Mutations in a nanobody designed against UPF0225 protein G3446_18985

The target was the bacterial UPF0225 protein G3446_18985, possibly a single domain of it: MKTAACPCGSGSAYADCCGRFIDAQAIPETAEDLMRSRYVAYAKARTCYLSATWHPSTRPADLSPDPAIRWIGLKILSSEAGGPADSQGWVEFVARYKVQGRAHRLQERSYFLREQGRWLYVSGDFGAD

The starting nanobody, numbered sequentially along its chain, was: QVQLQESGGGLVQAGGSLRVSCAASGRTSDLRAMAWFRQAPGKEREFLAAMRIIGVKYYGDSVRGRFTISRDYAKNSVDLQLDGLRPEDTAVYYCAAALSTAGIRLVDSKDYWGQGTQVTVSS

Structure prediction before any mutation:
Amino acid sequence: MKTAACPCGSGSAYADCCGRFIDAQAIPETAEDLMRSRYVAYAKARTCYLSATWHPSTRPADLSPDPAIRWIGLKILSSEAGGPADSQGWVEFVARYKVQGRAHRLQERSYFLREQGRWLYVSGDFGAD
Amino acid sequence: QVQLQESGGGLVQAGGSLRVSCAASGRTSDLRAMAWFRQAPGKEREFLAAMRIIGVKYYGDSVRGRFTISRDYAKNSVDLQLDGLRPEDTAVYYCAAALSTAGIRLVDSKDYWGQGTQVTVSS
């Protein structure tokens, strides 16, 4: 049975991909899975999921995704560490979004930590060069 | 290479509201965050609020619930709505912006500052 494709661009249905983490009880096993799910959570305005997956040291007190931003695509460029046996990882990606009809590009290298069995987003900057 | 211009300051009675705006011009495509600070005479500069390009907002403890940061895409500005103003909110309000810096702690790494706009709250 074909269902809606996951906005993260994995090629899988949302319910079988990021929906497992956002809407159900599964926990991402890799930093990349967490990163993809957080992108989808931004696209779907799932603020509780974003806050719950944010490392406490960097978690904003007031998280309010900008409703003027429409996320239109994600491409994973690379990953460093962040596997099921790791405690830290980095994921570099390009996200595309529209604001007032104009397309924009965000490239970020995000840093993740795994604590008590859960991957958490810590920080990010734009990728090297 | 980025210029920041604050506006919207002025005189207001206690309990009133003001909206200050920060317009960015020049080479703004690499900006990752914009922030508001204030400084009263004889006091250290105080962090008020910041906004990342992805819409994530941060507030200082002293202003949480009273001040609201937002972005005006048509004017290419970041605004701070100041509600419930008190005489102790009297200060020069500064806009700051960060390029391409690592981390979420915008107060630690700012590349550009505006000239400031005066907010005066009378009793």

All structures and effects on binding described here were estimated by computation, and none was measured.

The first design combined V56Y in CDR2 with I104Y in CDR3, and was predicted to bind more weakly than the starting sequence. Binder Val56 had nestled among target Tyr42, Trp54, Pro60 and Leu63, whereas Ile104 only grazed target Thr58. The mutant could not be placed reliably. Tyrosine may have been too bulky for the hydrophobic site around Val56, although neither mutation was tested alone.

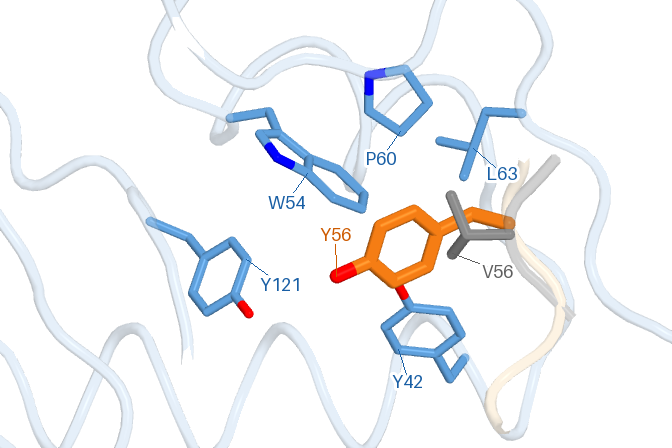
V56Y beside target Tyr42, Trp54, Pro60 and Leu63, with the old side chain in gray, the new one in orange and target residues in blue. Only one of the repeated predictions is pictured each time, with dashes for its possible hydrogen bonds; the text counts only contacts that most of the models share.

I54R, also in CDR2, was predicted to diminish binding. The isoleucine had rested against target Tyr42 and Trp71, and with arginine no dependable binding mode emerged. A long, charged side chain was probably a poor match for this aromatic surface.

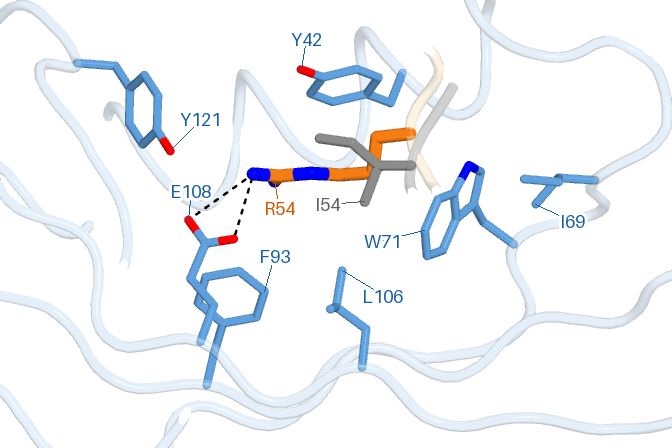
I54R with target Tyr42, Ile69, Trp71 and Leu106.

With L99R in CDR3, the modelled interaction became stronger. The leucine had made no lasting contact, and the arginine only brushed target Phe126, while binder Arg32 gained packing against target Leu106. The benefit may therefore have been indirect. This design became the parent sequence.

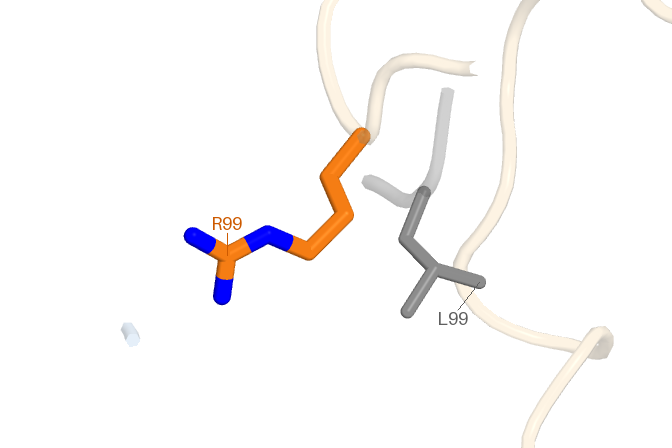
L99R, with no target residue near enough to be drawn.

I53P in CDR2 left predicted binding essentially unchanged. Isoleucine had lightly touched target Ile69, Tyr97 and Leu106, and proline still reached Ile69 and Tyr97. Added packing by binder Asp30, Arg32 and Arg52 brought no net advantage, and the mutation was not kept.

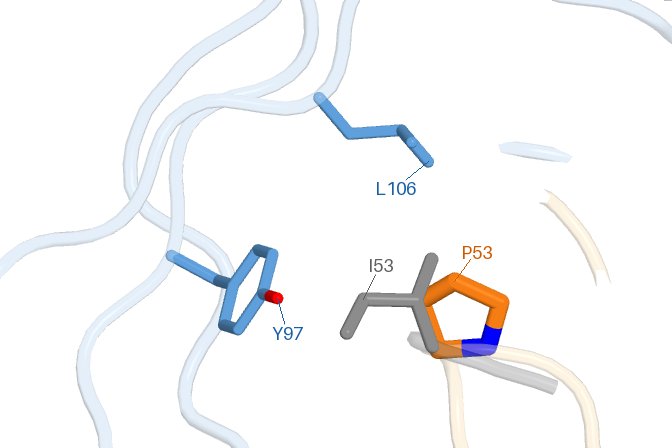
I53P with target Tyr97 and Leu106.

The pairing of D30Y in CDR1 with T101S in CDR3 was predicted to bind about as well as the parent sequence. Tyr30 lay against target Phe126, where aspartate had made no stable contact. Ser101 preserved the threonine's hydrogen bond to the backbone of target Gly124, consistent with their shared hydroxyl group, and added a main-chain bond to the same residue. Neither mutation was retained.

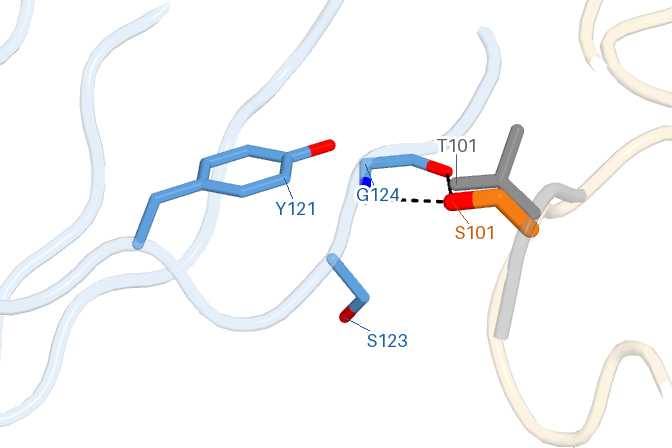
T101S with target Tyr121, Ser123 and Gly124.

G55T and Y58L, both in CDR2, together reduced predicted binding sharply. Binder Gly55 had sat close to target Ser64 and Asp66, and Tyr58 had packed against target Pro60. The model found no convincing arrangement for the mutant. Crowding at position 55, loss of the ring at position 58, or both could have been responsible.

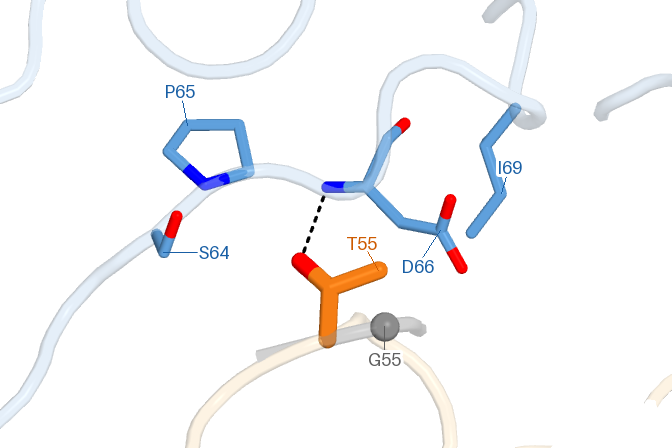
G55T with target Ser64, Pro65, Asp66 and Ile69.

The G55H design was predicted to bind more weakly, and its position on the target was uncertain. Both replacements of Gly55 had thus appeared in poorer designs. Glycine may have allowed a close approach to the target loop bearing Ser64 and Asp66, or a backbone turn that other residues adopt less easily.

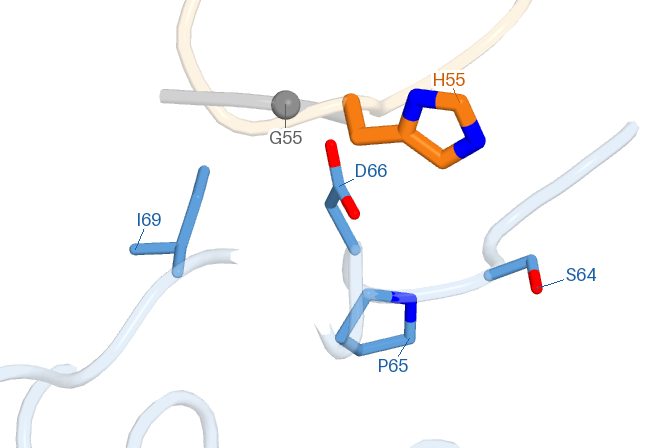
G55H with target Ser64, Pro65, Asp66 and Ile69.

Y58L alone also weakened the modelled interaction, though less than it had alongside G55T. No reliable complex was obtained. Aromatic rings stack well against proline, and leucine probably could not reproduce the flat contact between binder Tyr58 and target Pro60.

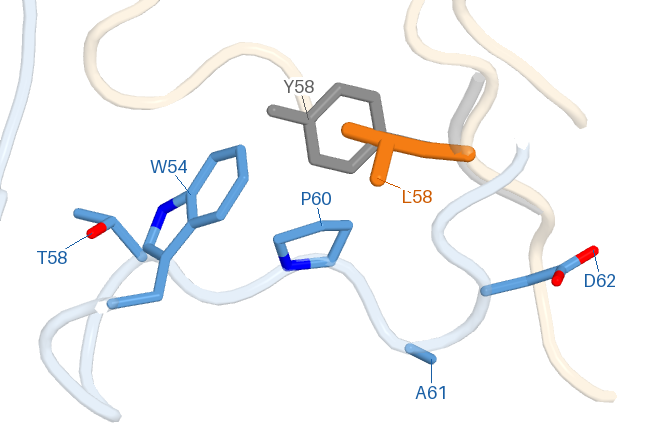
Y58L, laid onto the parent's pose, with target Trp54, Thr58, Pro60 and Asp62.

At the next CDR2 position, Y59L made little difference to predicted binding. Tyrosine and leucine each made only glancing contact with target Asp62, suggesting that this ring contributed little. The parent sequence stayed as it was.

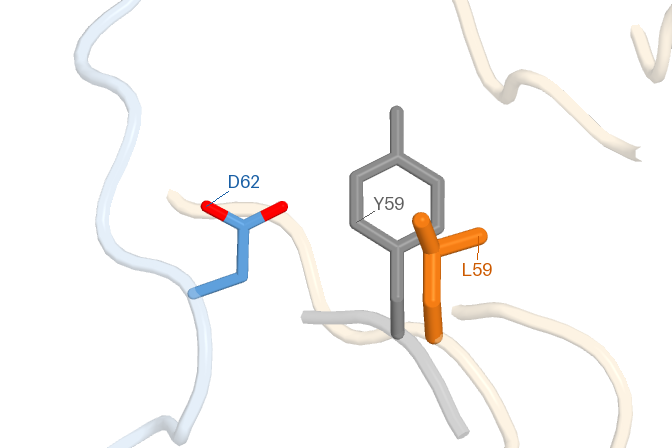
Y59L with target Asp62.

Combining R32F in CDR1 with I53K in CDR2 was predicted to diminish binding. Binder Arg32 had leaned on target Leu106 and Phe126, and Ile53 had skimmed target Ile69, Tyr97 and Leu106. The mutant had no well-defined placement. Removing the arginine or bringing lysine to a largely nonpolar patch might each have been costly, but their effects could not be separated.

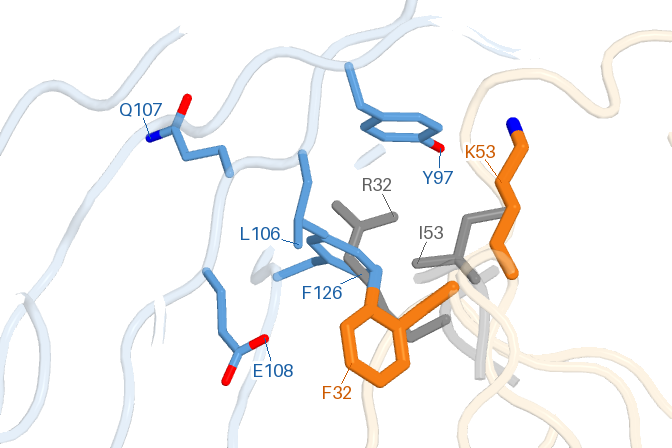
R32F and I53K with target Tyr97, Leu106, Glu108 and Phe126.

For I54L in CDR2 together with S100D in CDR3, predicted binding was reduced. Binder Leu54 met target Tyr42 and Trp71 as isoleucine had, and neither serine nor aspartate at position 100 engaged the target consistently. The contacts did not explain the decline.

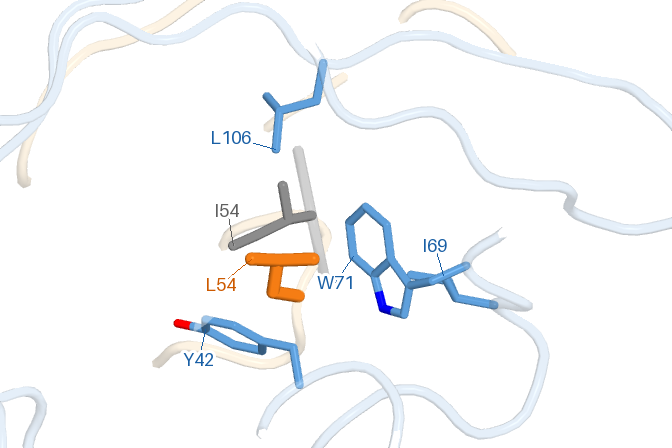
I54L with target Tyr42, Ile69, Trp71 and Leu106.

A102R in CDR3 was predicted to boost binding. Alanine had grazed target Gly124, and the longer arginine reached lightly to target Tyr111 and Ser123. Elsewhere, binder Arg99 formed a main-chain hydrogen bond with target Phe126, Asp30 packed against that same residue, and Arg52 packed against target Tyr121. Better seating of the loops seemed a likelier explanation than the arginine's own contacts. A102R joined L99R in the parent sequence.

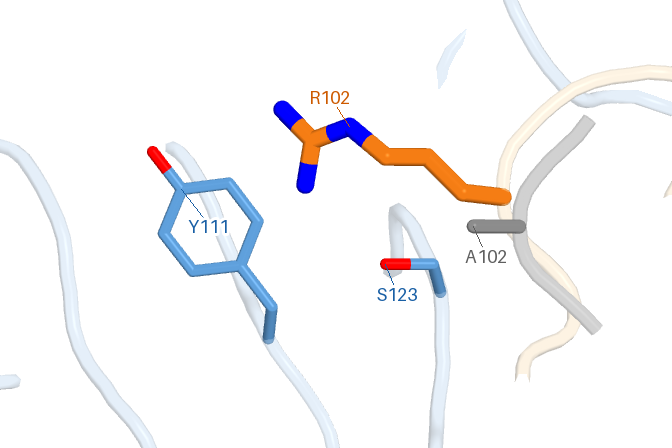
A102R with target Tyr111 and Ser123.

When R32Y was introduced into CDR1, the modelled interaction grew weaker. Binder Arg32 had by then lain along target Leu106, Asp125 and Phe126 and hydrogen-bonded to the backbone of Gln107. Tyrosine instead bonded to target Glu108 and Tyr121, while binder Arg52 lost its packing on Tyr121 and Arg99 its main-chain bond to Phe126. The new hydrogen bonds apparently did not make up for these losses.

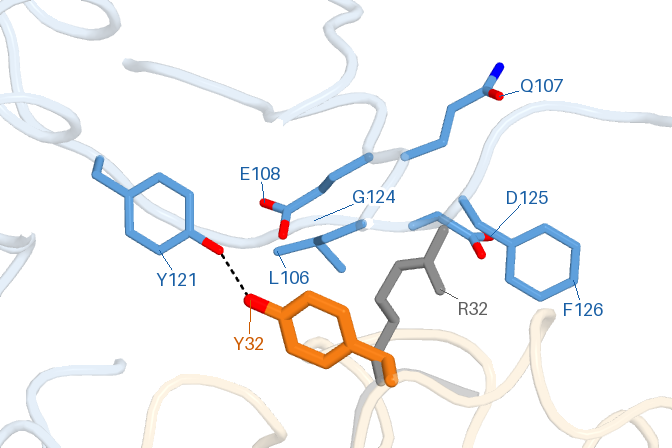
R32Y with target Leu106, Gln107, Glu108, Tyr121, Asp125 and Phe126.

I53P was tested again on the updated parent sequence, where it reduced predicted binding. Binder Ile53 now packed against target Leu106, and proline traded this for faint contacts with Ile69 and Tyr97. The Arg52 packing and Arg99 main-chain bond disappeared again. A mutation that had been neutral probably became costly because there was now more to lose.

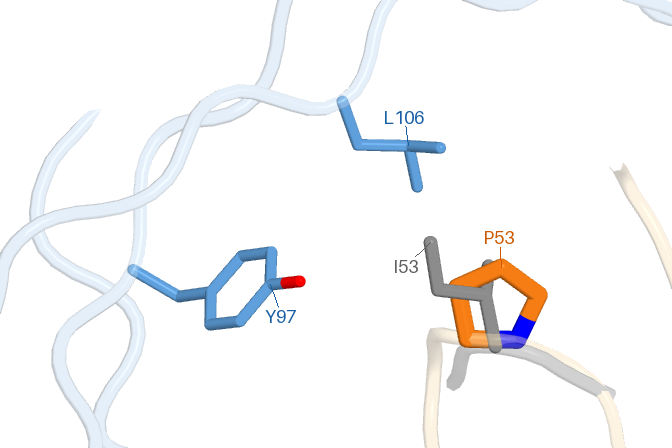
I53P with target Tyr97 and Leu106.

A design carrying both I53P and V56P was predicted to bind much more weakly, and the model could not settle on a complex. The drop exceeded that for I53P alone, implicating binder position 56, at least in this combination. A second proline may have distorted CDR2 and disrupted the valine's fit among target Tyr42, Trp54, Pro60 and Leu63.

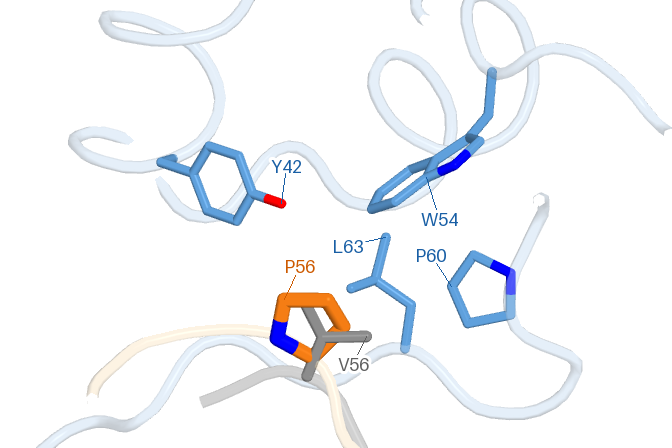
V56P with target Tyr42, Trp54, Pro60 and Leu63.

R32Y paired with I54T was predicted to diminish binding. Binder Tyr32 kept the arginine's packing on target Leu106 and Phe126 but not its contacts with Asp125 and Gln107, and Thr54 still lay against target Tyr42 and Trp71. Binder Ile53 and Lys57 gained contacts, whereas Asp30, Arg52 and Arg99 lost some. Because R32Y had been unfavorable by itself, the decline could not be assigned to the threonine.

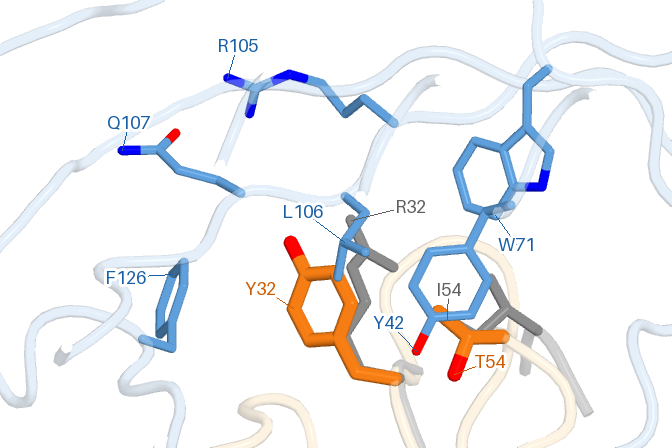
R32Y and I54T, with the parent laid onto the new pose, beside target Tyr42, Trp71, Leu106 and Phe126.

With L31R in CDR1, predicted binding improved markedly. The leucine had had no regular partner, but the arginine packed against target Leu106 and the nanobody shifted its position. Binder Arg32 left target Leu106 and Gln107 and hydrogen-bonded to the backbone of Gly127. Binder Thr28 bonded to target Asp129, Ile53 packed against target Ile69, and Asp30 left target Phe126. The gain may have come largely from this repositioning, which engaged the target's acidic C-terminal end. L31R was carried into the parent sequence.

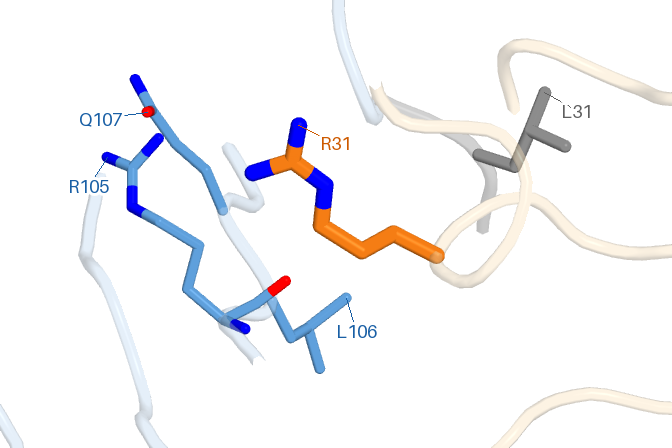
L31R, with the parent laid onto the new pose, beside target Arg105, Leu106 and Gln107.

The design combining R52L and I54T in CDR2 was predicted to bind more tightly. Binder Arg52 had formed a salt bridge with target Glu108, hydrogen-bonded to Tyr121 and packed against Phe126, whereas leucine made no persistent contact. Thr54, branched like isoleucine but smaller, stayed against target Tyr42 and Trp71. Binder Ile53 moved from target Ile69 to Leu106 and Phe126, and Val56 gained packing on target Tyr42, while Arg31 lost its contact with Leu106 and Arg32 its bond to Gly127. Smaller side chains may have let CDR2 settle more closely, although neither mutation could be credited individually. Both were kept.

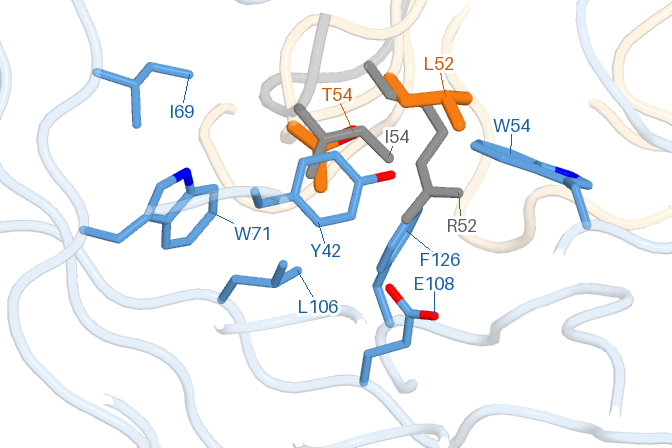
R52L and I54T with target Tyr42, Trp71, Leu106, Glu108 and Phe126.

This design was the best overall. It carried L31R, R52L, I54T, L99R and A102R, had a confidently modelled interface, and was predicted to bind far more tightly than the starting nanobody.

Its sequence was: QVQLQESGGGLVQAGGSLRVSCAASGRTSDRRAMAWFRQAPGKEREFLAAMLITGVKYYGDSVRGRFTISRDYAKNSVDLQLDGLRPEDTAVYYCAAARSTRGIRLVDSKDYWGQGTQVTVSS

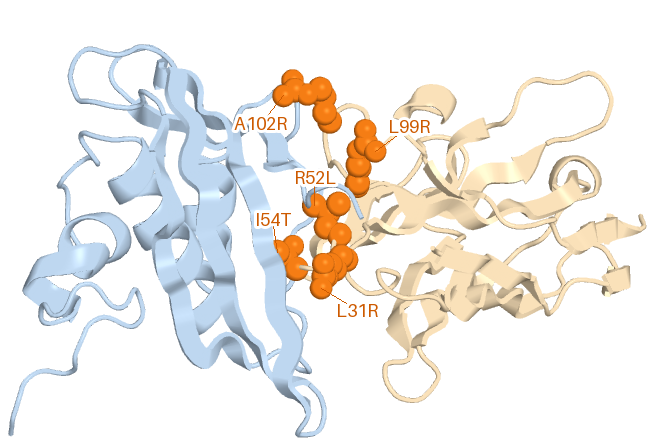
The final complex, with the target in pale blue, the binder in pale orange and the mutated side chains as orange spheres.

Taken together, the predictions favored a compact CDR2 against the target's hydrophobic surface. Binder Ile53 covered target Tyr97, Leu106 and Phe126, a branched, uncharged residue at position 54 met target Tyr42 and Trp71, and Val56 fitted among target Tyr42, Trp54, Pro60 and Leu63. Glycine was preferred at position 55, and tyrosine at position 58, where it packed on target Pro60 and bonded to the backbone of target Thr58. Framework Tyr73 added a hydrogen bond to target Asp66 and packing on target Ala68 and Val99.

Along the target's C-terminal stretch, the predictions favored polar partners. Binder Arg99, Ser100 and Thr101 hydrogen-bonded to target Gly124 through Phe126, largely via the target's backbone. Target Asp129 formed a salt bridge with binder Arg32 and hydrogen bonds with Thr28 and Tyr112. Arginine was also favored at binder positions 31, 99 and 102, possibly for indirect reasons, whereas the salt bridge to target Glu108 was dispensable in the final setting. The changes to avoid, judging by the predictions, were arginine at position 54, a side chain at 55, loss of the ring at 58 and proline at 53, along with aromatic replacements for Arg32. Tyrosine or proline at 56 and lysine at 53 also looked unfavorable, although these were tested only alongside other mutations.